Mutating a minibinder against a Rieske domain-containing protein

The target is a Rieske domain-containing protein from Pseudomonadales.

Target sequence: MFVPLERLLNLEEGYRQRFLIKGLPIVLMVIEGKHILFEDRCPHQGASLFQGALTSDSIRCPRHGFEFDVHTGKAVNANCPELKLLNPAYERDRIGIDL

Starting minibinder sequence: SMSKKQINQVFLLIYEVRGKYRNLKGEKGKELRIKGLDELYDMLKKYGASKELKEMVKEHKKTFEEKDLTAEEIKEAGRELSDKLLKEAEEAEQ

Predicted starting complex, target first:
């Protein structure tokens, strides 16, 4: 089932928005024209990454400073489980996710 | 008429043409946006899109060839195309 998040033409470089879909917190970002979706729970202890600083292609968890590559989910500065990336889906003028 | 899959592909190309290059300045940016409109027109023609939608793309191309538009104007032109396609898709489902 397609769950819409955002109208495509509202997306632009630097877009960042948080959504709560059936209890699942999700962040949508636009980085260098690419649509990045991930579960907004730091793999370390579940803190939100939404307010995290973005440096190059890594987002930094504001609680403990773990950094994750937003394209691969891999931790870049610690031995930590990966950020859970989600696959974007597209229907008509919307980006969303398939549940 | 266009299939659901074809309609979705047109929506994505509209976004790419209007989003990806709208902040790229100078002649290179203008050339990429015009090339993108050519690709959009070809896709609309191949998929059998409405005459009105194809004419809108041609008018947009003429405007982009004649003027330097701001990023916001480029985005709004894309919104016009997207809104028209959305309305046609909704009407076809009735």
């Amino acid at each position: 089932m397609f769950v819409p998040l955002e109208r495509l033409l509202n997306l632009e470089e630097g877009y960042r928005q948080r959504f709560l879909i059936k209890g699942l917190p999700i962040v949508l970002m636009v980085i260098e024209g690419k649509h990045i979706l991930f579960e907004d729970r730091c793999p370390h202890q579940g803190a939100s990454l939404f307010q995290g600083a973005l440096t190059s292609d890594s987002i930094r968890c504001p609680r403990h400073g773990f950094e994750f590559d937003v394209h691969t989910g891999k931790a870049v500065n610690a031995n930590c489980p990966e950020l859970k990336l989600l696959n974007p889906a597209y229907e008509r003028d919307r980006i969303g996710i398939d549940l | 008429s266009m299939s659901k899959k074809q309609i979705n592909q047109v929506f994505l190309l509209i976004y790419e043409v209007r989003g990806k290059y709208r902040n790229l300045k100078g002649e290179k940016g203008k050339e990429l946006r015009i090339k993108g409109l050519d690709e959009l027109y070809d896709m609309l023609k191949k998929y059998g899109a409405s005459k009105e939608l194809k004419e809108m793309v041609k008018e947009h191309k003429k405007t982009f060839e004649e003027k330097d538009l701001t990023a916001e104007e480029i985005k709004e032109a894309g919104r016009e195309l997207s809104d028209k396609l959305l309305k046609e898709a909704e009407e076809a489902e009735q």

All structures and binding changes described here come from computed predictions of each variant's interface, not from measurements.

Binder L12, in helix 1, rests against target L8 and Y90. What does L12Y do? It brings a predicted gain, and this mutant becomes the best design so far. Tyrosine keeps both neighbors and also reaches target H35, so its larger ring probably fills this patch better. Nearby, binder R18 picks up target L9 and binder K75 pairs with target E12, while binder R22 loses a hydrogen bond.

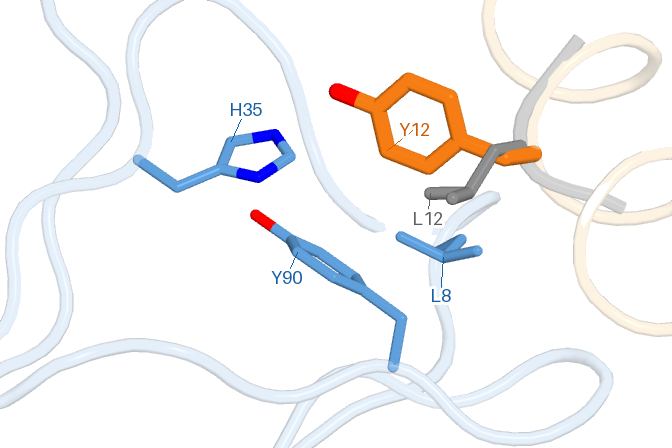
L12Y, with the old side chain in gray, the new one in orange, and target L8, H35 and Y90 in blue. The close-ups each come from a single predicted structure, whose polar contacts are dashed; the text counts only contacts that most of the models share.

What about E90M, at a helix 4 glutamate that only grazes target R92? The mutation is predicted to be neutral and is not kept. Methionine makes equally little contact with that arginine, which suggests that the charge at this position contributes little.

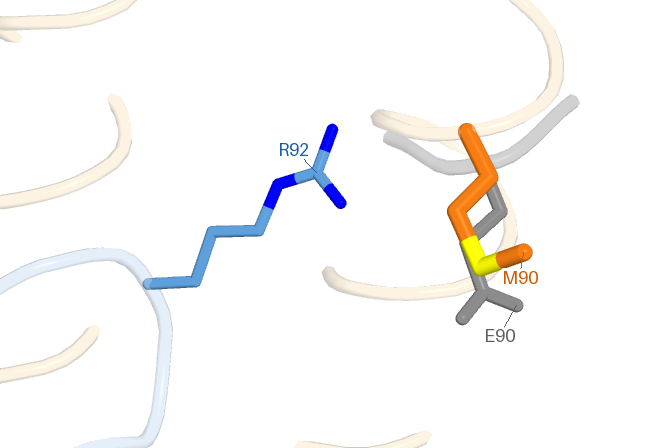
E90M beside target R92.

Binder Y15 lies against target L8, L11 and H35 and hydrogen-bonds to the histidine, while binder R18 bonds to the backbone of target L9 and L11. How does Y15V/R18M fare? The calculation strongly disfavors it, and it is dropped. No reliable binding arrangement emerges. Valine lacks tyrosine's reach and hydroxyl, and methionine lacks arginine's hydrogen-bond donors, but their effects cannot be separated here.

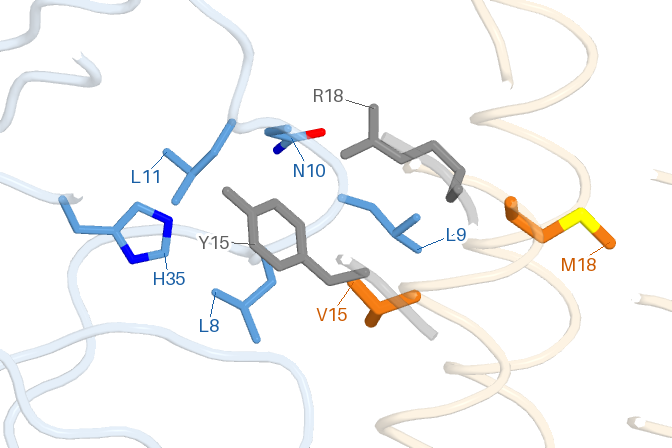
Y15V/R18M with target L8, L9, N10, L11 and H35.

What follows from N23H/K75V, given that binder N23, in a loop, has no steady partner and binder K75, in helix 4, forms a salt bridge with target E12? The pair is predicted to boost binding, and both mutations are carried forward. Binder H23 now hydrogen-bonds to target E12, and V75 lightly brushes target L9. Binder R22 trades its salt bridge with E12 for hydrogen bonds to the backbone of target L9 and L11, as binder R18 withdraws from L9 and binder K20 meets target G33. This rearrangement may seat the loop better, though neither mutation can be credited alone.

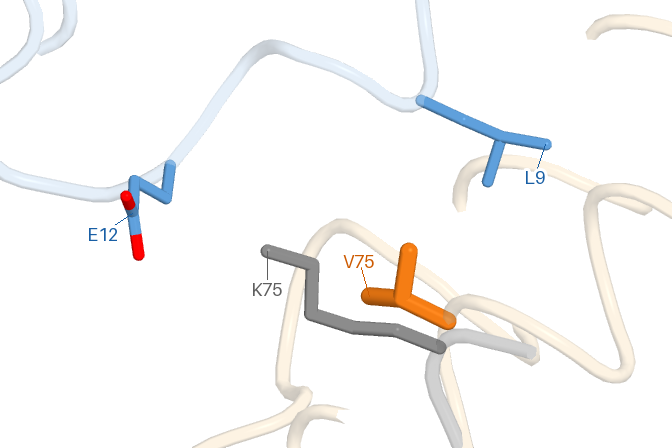
K75V near target L9 and E12.

Binder Y15 now contacts target L8, L9 and H35, and binder S82, in helix 4, skims target R7, L9 and D93. What is the effect of Y15W/S82L? A large predicted loss follows, so neither mutation stays. The binder can no longer be placed with confidence. Both replacements are bulkier and remove a hydroxyl, making crowding or a lost hydrogen bond to H35 plausible causes.

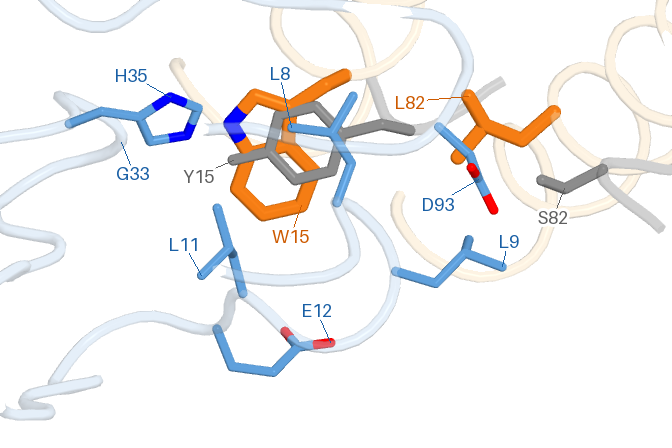
Y15W/S82L among target L8, L9, L11, E12, G33, H35 and D93.

How does the design respond to F11D/H23R, when binder F11 leans on target R92 and D93 and binder H23 hydrogen-bonds to target E12? This mutant is predicted to be severely damaging and is set aside. Its contacts are too uncertain to read. Aspartate would remove an aromatic surface and put negative charge near D93, a possible explanation, although H23R may contribute too.

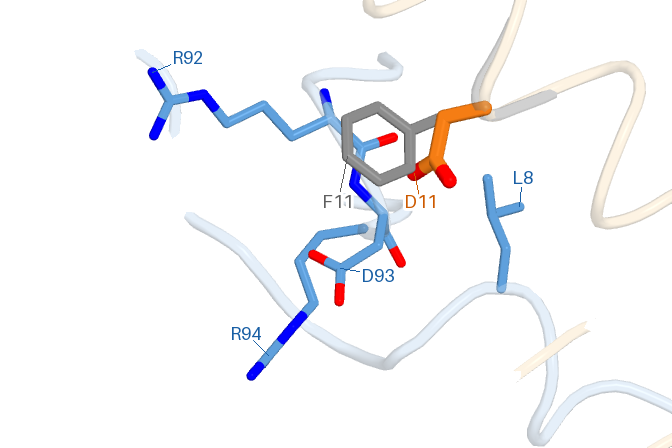
F11D laid onto the earlier design's pose, with target L8, R92, D93 and R94.

In helix 1, binder N8 touches target E91 and hydrogen-bonds to the backbone of target R92, while binder I14 just reaches target L9. What happens with N8S/I14R? It is predicted to diminish binding sharply and is not adopted. Both new residues keep the old contacts, so these do not explain the result. Farther away, binder R22 and H23 lose their hydrogen bonds to the target, hinting that the loop has shifted.

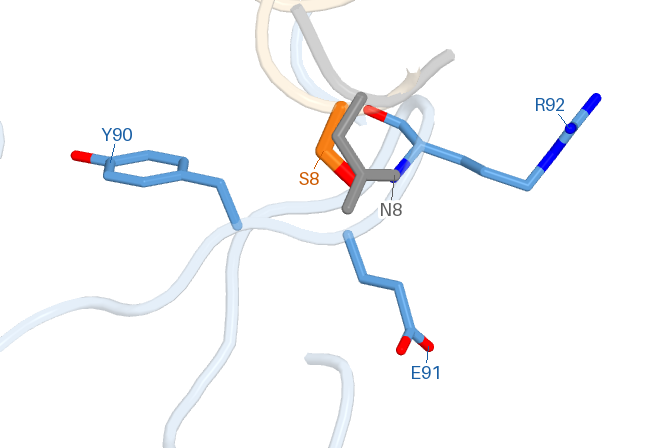
N8S with target Y90, E91 and R92.

Binder S82 has only glancing contact with target R7, L9 and D93, whereas binder E93, late in helix 4, forms a salt bridge with target R92. Where does S82T/E93I lead? To a large predicted loss, leaving the best design so far unchanged. Threonine settles against target D93, but isoleucine scarcely reaches R92. The missing salt bridge is a likely cost, and extra bulk at position 82 may be another.

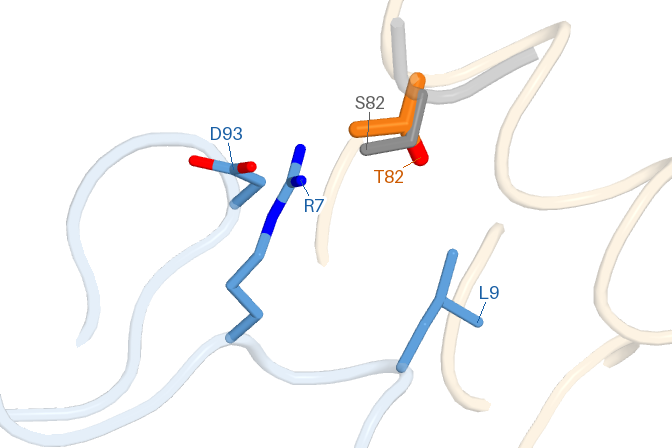
S82T beside target R7, L9 and D93.

Neither binder K28, in helix 2, nor binder I74, in helix 4, makes a lasting contact with the target. Does K28E/I74L matter? The calculation is essentially indifferent, and the pair is not retained. The new side chains also stay off the interface, which probably explains why even a charge reversal is tolerated.

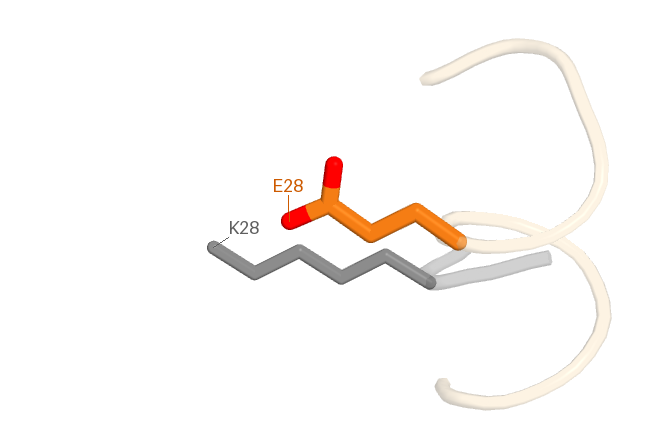
K28E, with no target residue close enough to be drawn.

What if the binder's lightly engaged S82 and its E93, the partner of target R92, change as S82K/E93W? The mutant is predicted to be highly deleterious and is discarded. It yields no dependable complex. As with S82T/E93I, position 82 grows while position 93 loses its charge, so either could be responsible.

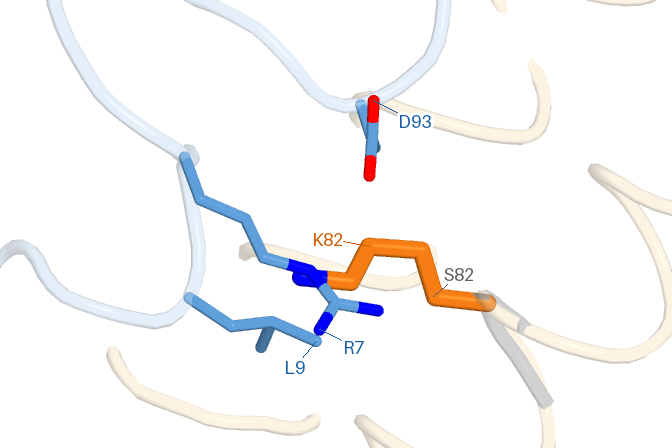
S82K laid onto the earlier design's pose, with target R7, L9 and D93.

Binder Y15 sits against target L8, L9 and H35, hydrogen-bonding to the last. What does Y15Q do on its own? It is strongly disfavored by the calculation, so tyrosine stays. The binder's placement becomes uncertain. Glutamine can still form hydrogen bonds, so that ability alone seems insufficient. The valine and tryptophan mutants, though each carried another mutation, also fit a need for tyrosine's particular ring and hydroxyl.

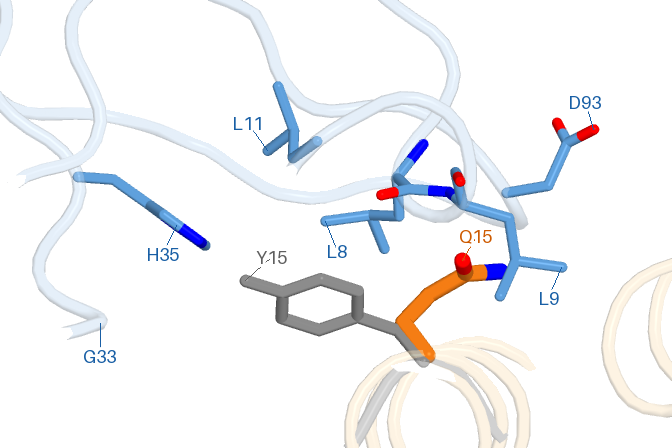
Y15Q laid onto the earlier design's pose, with target L8, L9, L11, G33, H35 and D93.

Along helix 4, binder D83 forms a salt bridge with target R7, and binder L86 rests on target R92. How does D83S/L86Y turn out? The predicted loss is large, and the mutant goes no further. No trustworthy arrangement is available to inspect. Serine cannot supply the negative charge, and tyrosine may be too large beside R92, but neither is tested alone.

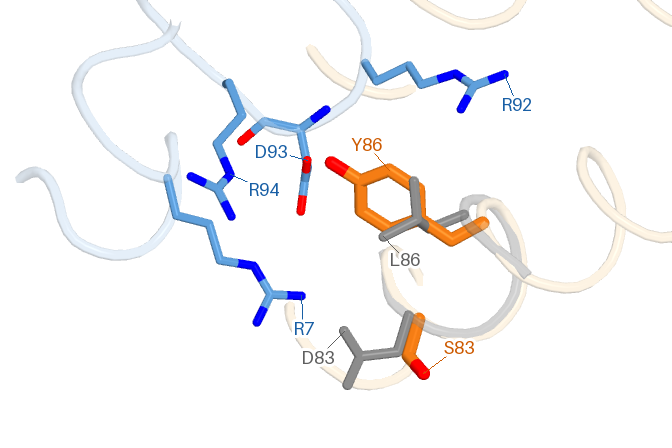
D83S/L86Y laid onto the earlier design's pose, with target R7, R92, D93 and R94.

Binder R79, also in helix 4, hydrogen-bonds to target N10 and holds its positive charge close to target R7. What comes of R79Y? It is predicted to be neutral, and arginine remains. Tyrosine keeps the bond to N10 and lies against target R7 and L9 without the like-charge pairing. That repulsion may therefore have cost little to begin with.

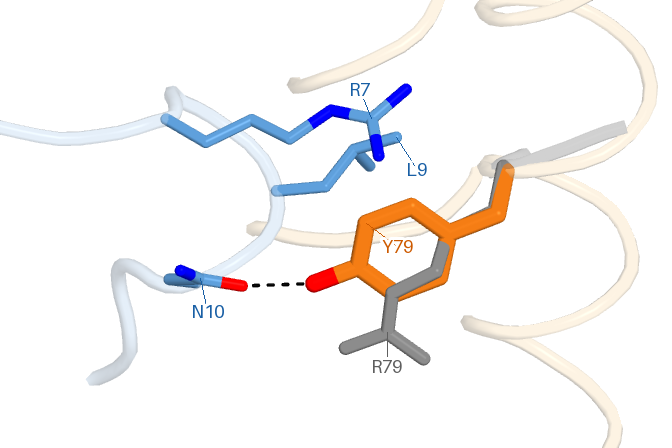
R79Y with target R7, L9 and N10.

And L32E, at a helix 2 leucine with no regular target partner? The mutation is predicted to be tolerated but offers no advantage, so it is left behind. Glutamate finds no partner on the target either, consistent with a position outside the binding surface.

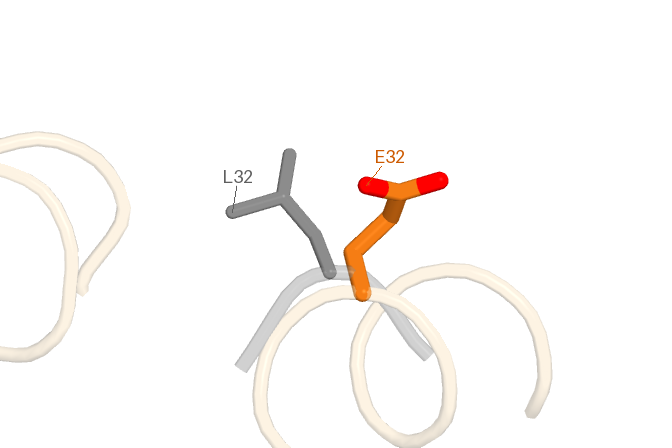
L32E, with no target residue near enough to appear.

What does N8D/R18F do, with binder N8 contacting target E91 and the backbone of target R92, and binder R18 now only grazing target L9? It is predicted to be beneficial and becomes the best design so far. Aspartate preserves asparagine's contacts, including the backbone hydrogen bond, and phenylalanine remains at the fringe of L9. The contacts do not explain the improvement or reveal which mutation supplies it.

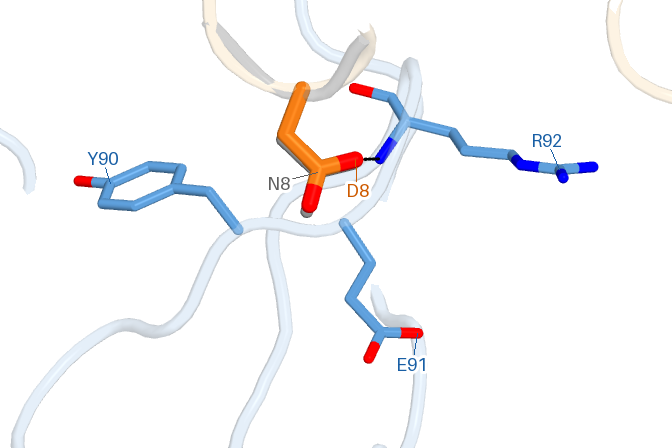
N8D beside target Y90, E91 and R92.

Binder K20, in helix 1, lies against target G33, and binder A89, in helix 4, is marginally in touch with target R92. What is the verdict on K20L/A89N? The calculation disfavors it, and it is not kept. Both positions retain their contacts, and binder R22 even regains a salt bridge with target E12. The cause is unclear, and added contacts evidently do not guarantee a predicted gain.

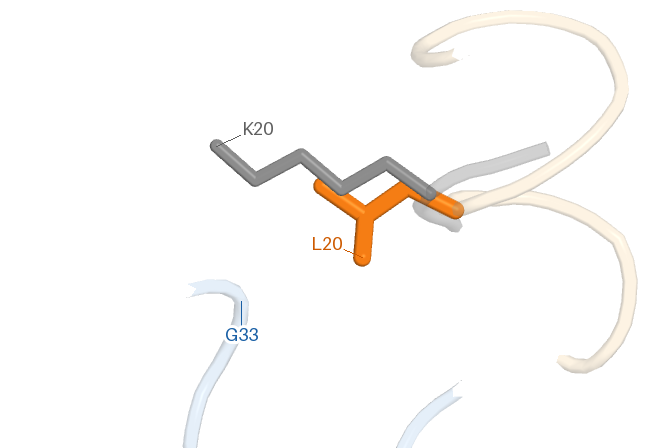
K20L next to target G33.

How does F11Y/R22Q compare, given that binder F11 covers target R92 and D93 and binder R22 hydrogen-bonds to the backbone of target L9 and L11? It is predicted to diminish binding, so both original residues stay. Tyrosine preserves the ring's contacts, but glutamine loses the backbone bonds and only skims target L11 and E12. That suggests a cost from the shorter side chain at position 22, without clearing F11Y.

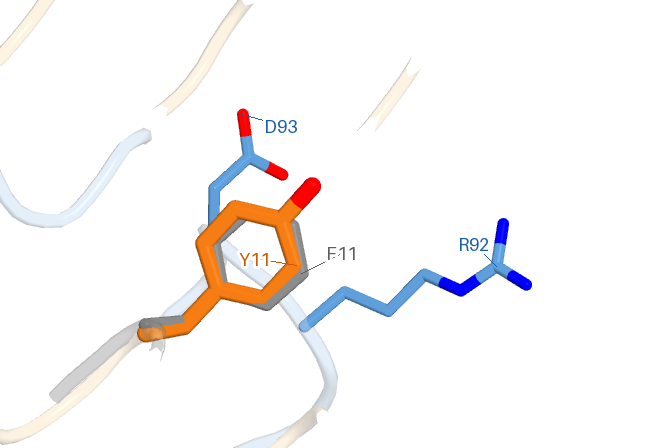
F11Y with target R92 and D93.

Binder R79 sits near target R7, touches target L9 and hydrogen-bonds to target N10, while binder A89 brushes target R92. What results from R79K/A89G? Predicted binding is about the same, and the mutant is not taken forward. Lysine keeps the charge and the bond to N10 and also leans on R7, while glycine loses touch with the target. Position 79 appears to accept varied side chains that can reach N10.

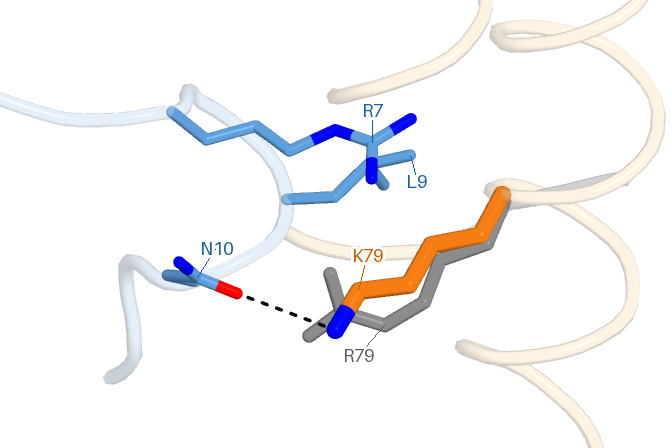
R79K near target R7, L9 and N10.

Binder I14, in helix 1, and G78, in helix 4, each make faint contact with target L9. What does I14L/G78F bring? It is predicted to be very damaging and is rejected. Binder L14 has no steady target contact, and F78 presses on target L8 and L9. Meanwhile, binder Y12 loses target L8 and binder R79 loses its bond to target N10. The new ring may displace established contacts, although I14L could share the blame.

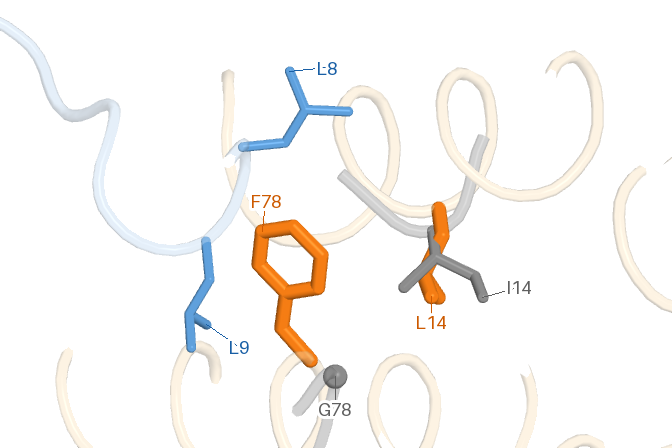
I14L/G78F with target L8 and L9.

The best design overall carries N8D/L12Y/R18F/N23H/K75V. It shows a large predicted gain over the starting design, and its interface is modelled with confidence.

Final sequence: SMSKKQIDQVFYLIYEVFGKYRHLKGEKGKELRIKGLDELYDMLKKYGASKELKEMVKEHKKTFEEKDLTAEEIVEAGRELSDKLLKEAEEAEQ

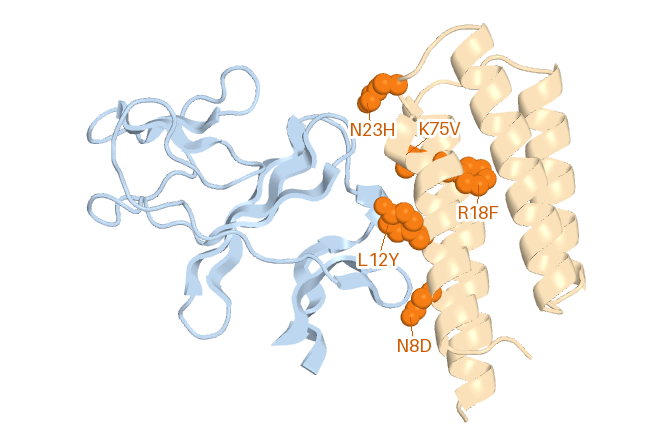
The whole final complex, with the target in pale blue, the binder in pale orange, and side chains that differ from the start as orange spheres.

Against this target, the predictions favor an aromatic face on binder helix 1: F11 against target R92 and D93, Y12 against target L8, H35 and Y90, and Y15 against target L8 with a hydrogen bond to H35. The two tyrosines have the clearest support, because single mutations test those positions.

Around that face, the favored design uses polar side chains. Binder K4 pairs with target E91, binder D8 bonds to the backbone of target R92, binder R22 reaches the backbone of target L9 and L11, and binder H23 bonds to target E12. On helix 4, the acidic binder residues D83 and E93 meet target R7 and R92, respectively. Binder F18 and V75 arrive in favored pairs, so their individual worth is unknown.

Binder positions 28, 32, 74, 79 and 90 tolerate the replacements tried. The predictions argue against replacing binder Y15 and, less certainly because the mutations come in pairs, against putting an acid at position 11, shortening R22, combining N8S with I14R, removing the charges at 83 and 93, or adding bulk at 78 and 82.